Q: The target is bacteriophage lambda head decoration protein D: MEGIAQTRTEYGSGNRRWLGDLHGLNSTEGGTLNGALFPAGTFPDGLVRSGTDLGRVTASGLLGPYDNAATDGRQTCVGHLVSDQVVTATSRNDAALLNHGAVVRTYLPTGSGHDAAAEADLPGIRYRNA

The starting binder is an antibody Fv, numbered sequentially along each chain: VH: QVQLQESGPGLVAPSQSLSITCTVSGFSSTRYRDNWVRQPPGKGLEWLGMIYYTGDTGYNSALKSRLSISKDNSKSQVFLKMNSLHTDDTARYYCARVEKGKMQYWGQGTTLTVSS VL: DIVLTQSPASLSASVGETVTITCRASGNIYNMLAWYQQKQGKSPQLLVYYADKLADGVPSRFSGSGSGTQYSLKINSLQPDDFGSYYCQHTGDNTATFGGGTKLEIK

Predicted complex (target, then binder):
Amino acid sequence: MEGIAQTRTEYGSGNRRWLGDLHGLNSTEGGTLNGALFPAGTFPDGLVRSGTDLGRVTASGLLGPYDNAATDGRQTCVGHLVSDQVVTATSRNDAALLNHGAVVRTYLPTGSGHDAAAEADLPGIRYRNA
Amino acid sequence: QVQLQESGPGLVAPSQSLSITCTVSGFSSTRYRDNWVRQPPGKGLEWLGMIYYTGDTGYNSALKSRLSISKDNSKSQVFLKMNSLHTDDTARYYCARVEKGKMQYWGQGTTLTVSS
Amino acid sequence: DIVLTQSPASLSASVGETVTITCRASGNIYNMLAWYQQKQGKSPQLLVYYADKLADGVPSRFSGSGSGTQYSLKINSLQPDDFGSYYCQHTGDNTATFGGGTKLEIK
């Protein structure tokens, strides 16, 4: 039997090894992902993995991938996606993001977009290597 | 420190094509946007176009039909090609890099004179 | 495409004066506006980004303000080194636009 009810929570929780402690999960911020902002080349099958760096489009208030080269507001990292999300070009996913706590940068997902500039945006997060 | 330097032919005849190279050195984010800007003598700045780190481009709509921007990541170079030159294309040509929403890094520019 | 209308086109002032340069956008640019200084024969230098954030190393006598379609650069207590040209700039998704410039000359 194949279906979403069978294995969803293990994939939905994602790999959370990037969480350096659990205290930040008590104070996560909510936001809405705009699925159109997540290109398939970086997010195959629409999967946005736990730990992905997020930026906010100033005009809409919606979240997309953090992108240091952007000029629409997403050049500022606002937090890390807490749980895996599946997006489509038209989807609007309510999601939690971590903006305080501790993060093990070594375990952030491939394609997270994370860089030193993102860490400078998030002074409430302590970053370390594994 | 990111540094940019433009190089080009200096003098070109009308109706010919221009190729200007921007060479980028120093440390930078892997995610950036490179821009071409020109300034005719005694006049203001005019944005020509840009290339995103992904290779995606955008152009000034008034000049779009004559412009092409490309890059060679192995040489850290960005190229501006402009076809069908006019004497009005005489200007100083700059490349500039955007990171973190800031167009902070500028080359010194290179002068192009279009004259018969 | 966004059009930026910068005023005045030229301005004469004395050292120690305070001046204000304005930039009007044809549509809402959501504070995605920068200000540049360009001295004769030099490359532009970033002064202000995100409408009101000073770039590194820029003296606090420079300040940016505004929202929506209307933005200003204020220069308090002009110094001799402040004379030159000033440009506002908007960067959109795949485009950018400069204002027409303001030449600030010593009176």

Where do they meet?

A: Mainly along the target loop from Y66 to T76, with T58, A59 and the helical A117 and D121 nearby. All structures and changes in binding here are computed, and none has been checked by measurement.

Q: The first step pairs heavy-chain R33K with light-chain T91S. The arginine, in CDR-H1, hydrogen-bonds to target T71, and the threonine, in CDR-L3, rests against it. What happens?

A: Predicted affinity rises, and the pair becomes the running best. Both smaller residues keep those contacts, and light-chain D93 gains a salt bridge to target R74. Less bulk may let the loops settle around target T71, but neither mutation can be credited alone.

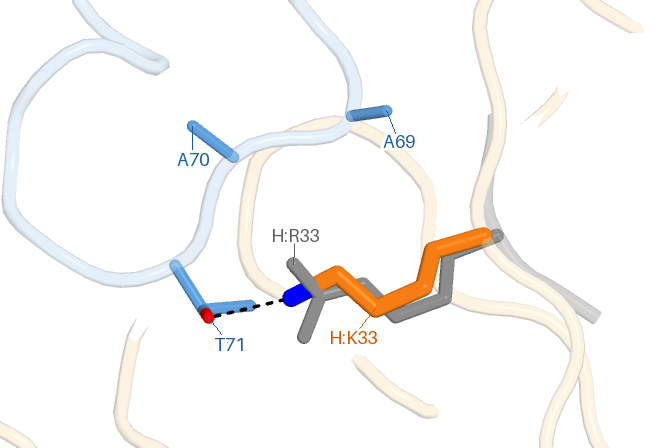
Heavy-chain R33K near target A69, A70 and T71, with the old side chain gray, the new one orange and target residues blue. The close-ups each come from a single predicted structure, whose polar contacts are dashed; the text goes by what most predictions agree on, which may be fewer bonds.

Q: Light-chain M32, in CDR-L1, grazes target T58, T71, D72, G73 and Q75. How does M32F fare?

A: It is disfavored by the calculation, so methionine stays. No reliable pose emerges, though a rigid ring may fit this space less well than a flexible chain.

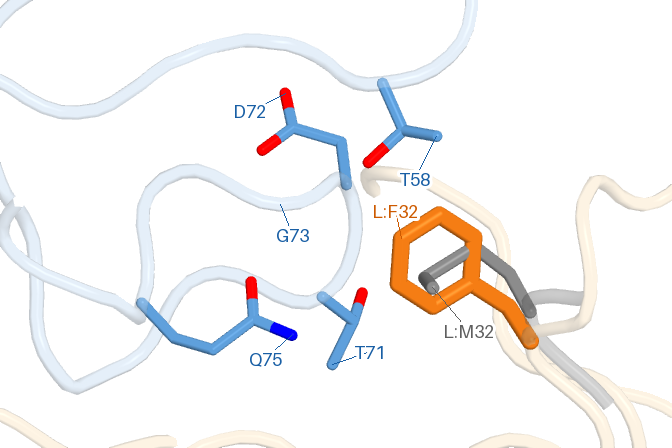
Light-chain M32F with target T58, T71, D72, G73 and Q75.

Q: What about light-chain G92D, in CDR-L3, where the glycine backbone hydrogen-bonds to target T71?

A: This design is predicted to bind more tightly and becomes the running best. The backbone bond persists, and neighboring light-chain D93 now lies against target D72. Replacing a flexible glycine plausibly steadies the loop.

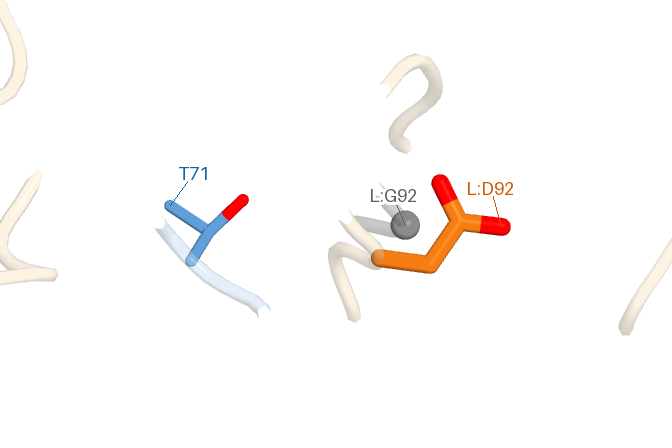
Light-chain G92D beside target T71.

Q: Suppose that aspartate, with its backbone bond, changes through light-chain D92H, along with heavy-chain E99Q in CDR-H3, where the glutamate just brushes target N68?

A: Predicted affinity falls sharply, and both are dropped. The glutamine still brushes target N68, but the histidine loses the backbone bond and only skims target A59. Heavy-chain S29 and R31 also lose hydrogen bonds to target N68. These losses probably outweigh the removal of a close like-charge pairing between light-chain D93 and target D72.

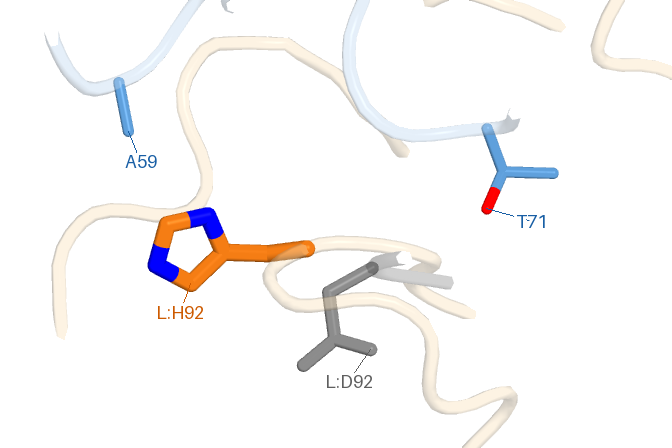
Light-chain D92H with target A59 and T71.

Q: Next is heavy-chain S29R/K100S. The CDR-H1 serine hydrogen-bonds to target N68. The CDR-H3 lysine bonds to the backbones of target N68, Q75 and A117 and forms a salt bridge with target D121. The result?

A: The design is far less likely to bind, by the model, and the running best stands. The new serine bonds to target N68 but loses the lysine's other partners, while the new arginine finds no lasting contact. Heavy-chain R31 loses its bond to target N68, although heavy-chain V98 gains contact with target T71. Losing the lysine's reach and charge is a likely cause, but this step does not isolate it.

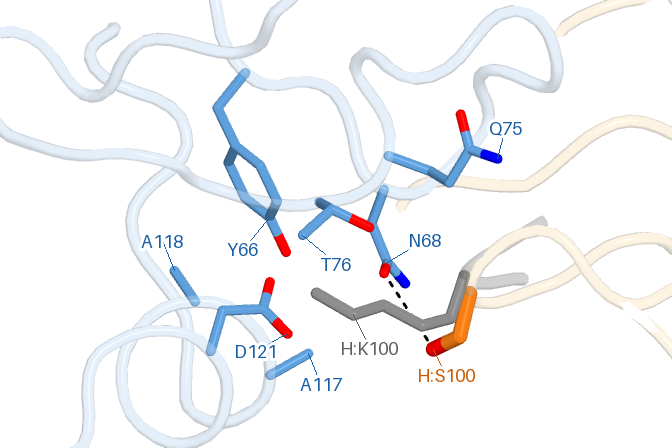
Heavy-chain K100S with target N68, Q75, A117 and D121.

Q: Heavy-chain Y53, in CDR-H2, hydrogen-bonds to target D67 and lies against it and target A69. What does Y53H do?

A: It is strongly disfavored by the calculation and is set aside. There is no dependable pose to inspect. Presumably the smaller ring cannot supply both the packing and the reach of tyrosine's hydroxyl.

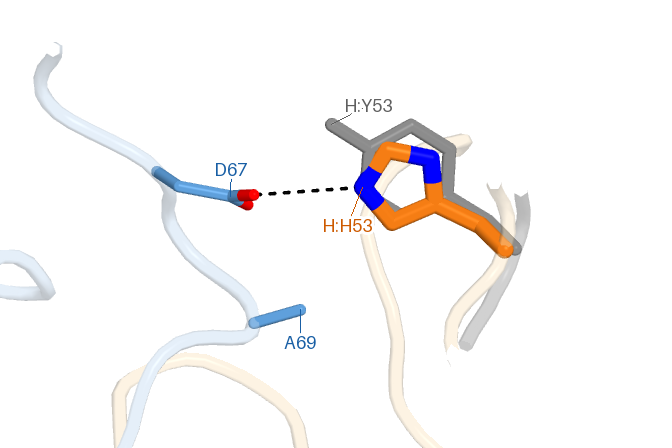
Heavy-chain Y53H beside target D67 and A69.

Q: And heavy-chain R31S/Y53E, replacing the same tyrosine and the CDR-H1 arginine whose backbone bonds to target N68?

A: The pair is predicted to bind much more weakly, so neither is kept. Its placement is uncertain. Glutamate would remove the ring and bring negative charge near target D67, though the serine could also contribute.

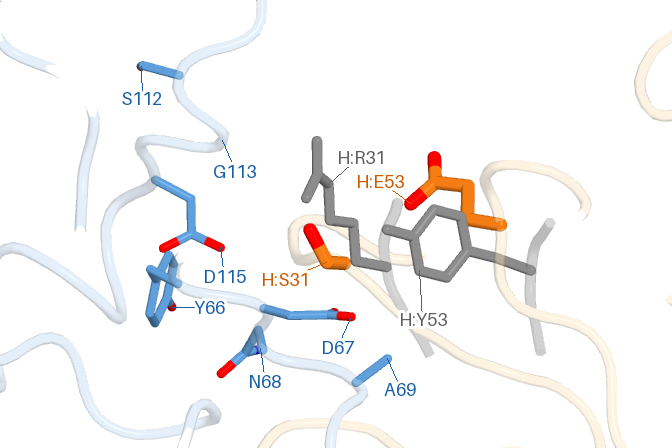
Heavy-chain R31S/Y53E with target Y66 to A69, S112, G113 and D115.

Q: Light-chain M32K/D92R replaces the methionine skimming target T58 and T71 to G73, and the aspartate whose backbone bonds to target T71. How does it compare?

A: It is far inferior by the score and is discarded. With no trustworthy pose, contacts cannot explain why. Long, charged side chains may be hard to accommodate here, even with acidic target D72 nearby.

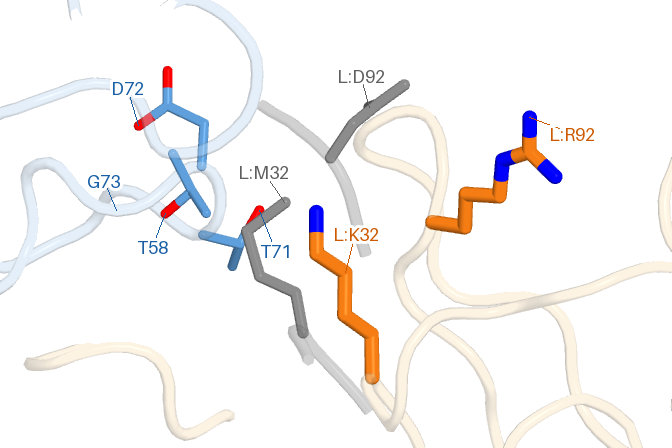
Light-chain M32K/D92R with target T58, T71, D72 and G73.

Q: Heavy-chain Y32, in CDR-H1, makes only glancing contact with target A69. What about Y32L?

A: Predicted affinity falls, so tyrosine remains. Leucine makes the same light contact and heavy-chain V98 meets target T71, but heavy-chain S29 and R31 lose their bonds to target N68, with no replacement. The ring may help position its own loop.

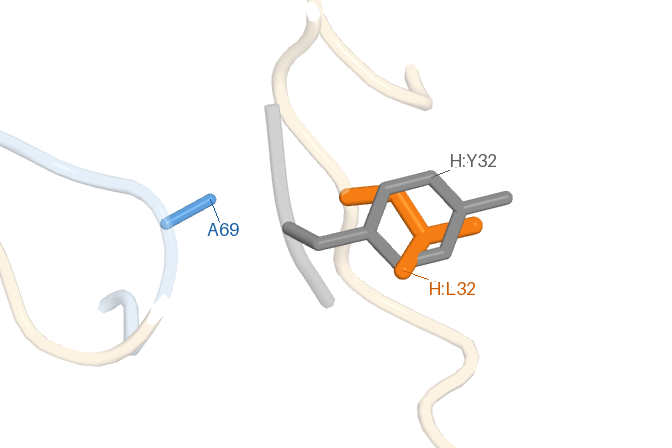
Heavy-chain Y32L beside target A69.

Q: Now heavy-chain Y52A comes with light-chain S91Y. The CDR-H2 tyrosine rests on target A69, and the serine on target T71. What follows?

A: Binding is much less likely, by the model, and the running best is unchanged. No clear pose is found. Removing one ring could leave a gap, and adding the other could crowd target T71, but the effects cannot be separated.

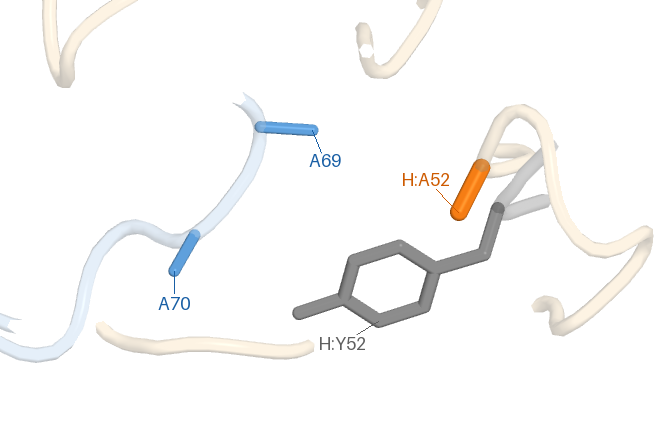
Heavy-chain Y52A with target A69 and A70.

Q: What does light-chain D92N do, at the position whose backbone bonds to target T71?

A: Predicted affinity is about the same, and aspartate is retained. Asparagine preserves the bond, which suggests that backbone geometry matters more here than negative charge.

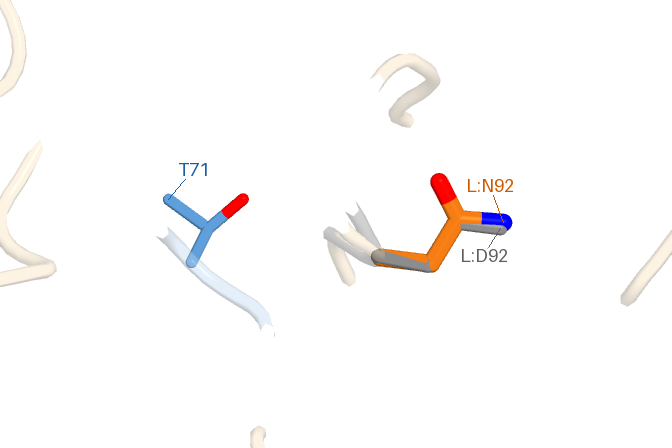
Light-chain D92N beside target T71.

Q: Heavy-chain G101, in CDR-H3, lightly contacts target N68, A70, T71 and Q75. How does G101P turn out?

A: The calculation disfavors it heavily, so glycine stays. The variant cannot be placed with confidence. Proline adds bulk and restricts the backbone, which could disturb the adjacent heavy-chain K100.

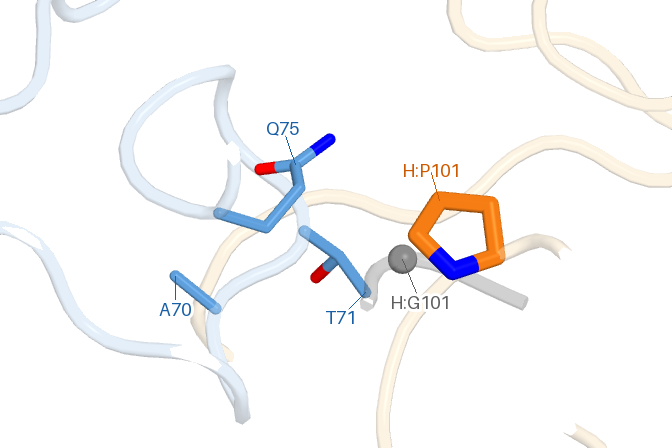
Heavy-chain G101P laid onto the earlier design's pose, with target A70, T71 and Q75.

Q: Heavy-chain E99D shortens the glutamate that brushes target N68. What is the effect?

A: It is superior by the score and becomes the running best. The aspartate hydrogen-bonds to target N68, while heavy-chain S29 and R31 give up their bonds to it. Heavy-chain Y52 gains packing against target A70, and heavy-chain V98 against target T71. The shorter side chain seems to place its carboxylate well enough for CDR-H3 to take over from CDR-H1 at target N68.

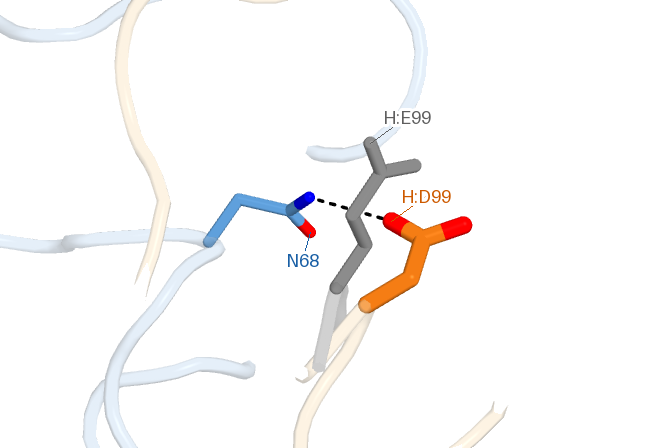
Heavy-chain E99D beside target N68.

Q: Light-chain Y50, in CDR-L2, hydrogen-bonds to target Q75. What happens with Y50V?

A: Predicted binding hardly changes, and the running best keeps tyrosine. Valine makes no stable target contact, while heavy-chain K33 gains contact with target A69. The tyrosine's bond may be worth little, or the new packing may offset its loss.

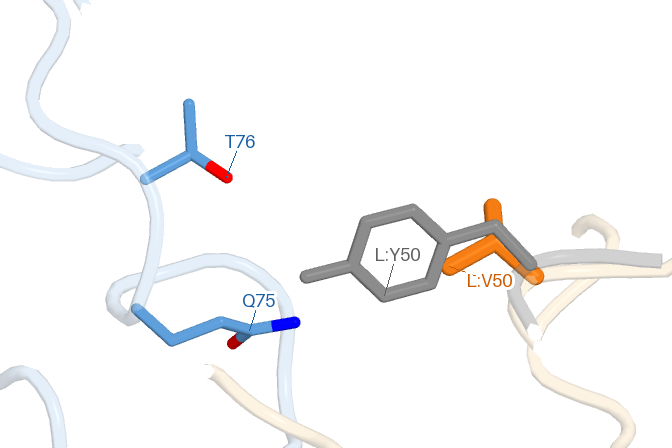
Light-chain Y50V with target Q75 and T76.

Q: Light-chain D93, in CDR-L3, forms a salt bridge with target R74 and sits against the like-charged target D72. What about D93Q?

A: The design is predicted to bind more tightly, and the mutation is kept. Glutamine gives up the salt bridge but nestles against target A70 and D72 and hydrogen-bonds with target T71, including its backbone. Heavy-chain Y52 trades packing at target A70 for a bond to target D67, and light-chain Y50 loses its bond to target Q75. A neutral amide probably helps by removing repulsion while still hydrogen-bonding.

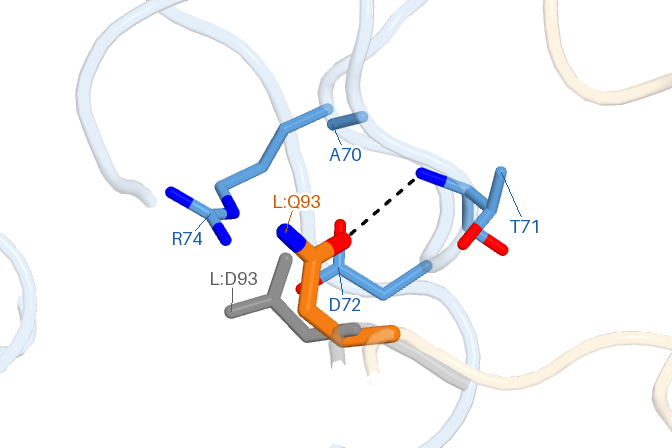
Light-chain D93Q with target A70, T71, D72 and R74.

Q: Which design is best overall?

A: The one carrying heavy-chain R33K/E99D and light-chain T91S/G92D/D93Q. Its interface is modelled with confidence, and it is predicted to bind far more tightly than the start.

Its sequence is: VH: QVQLQESGPGLVAPSQSLSITCTVSGFSSTRYKDNWVRQPPGKGLEWLGMIYYTGDTGYNSALKSRLSISKDNSKSQVFLKMNSLHTDDTARYYCARVDKGKMQYWGQGTTLTVSS VL: DIVLTQSPASLSASVGETVTITCRASGNIYNMLAWYQQKQGKSPQLLVYYADKLADGVPSRFSGSGSGTQYSLKINSLQPDDFGSYYCQHSDQNTATFGGGTKLEIK

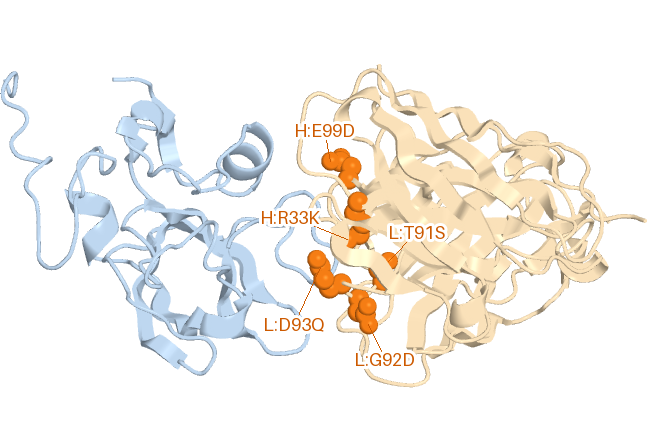
The final complex, with the target pale blue, the binder pale orange and side chains that differ from the start as orange spheres.

Q: What does this target want from a binder?

A: The predictions favor hydrogen bonds and close packing around target D67 to D72. On the heavy chain, that means tyrosines at 52 and 53 against target D67 and A69, a short acid at 99 for target N68, and a long, positive lysine at 100 reaching target D121. Heavy-chain K33 and V98 and the small light-chain S91 surround target T71. Aspartate or asparagine suits light-chain 92, neutral glutamine suits light-chain 93, and light-chain 50 tolerates valine.

They disfavor histidine at heavy-chain 53, proline at heavy-chain 101, leucine at heavy-chain 32 and phenylalanine at light-chain 32, so even positions with little target contact need care. Shortening heavy-chain 52 or 100 and putting bulky residues at light-chain 91 or 92 also look risky, though that evidence comes only from paired mutations.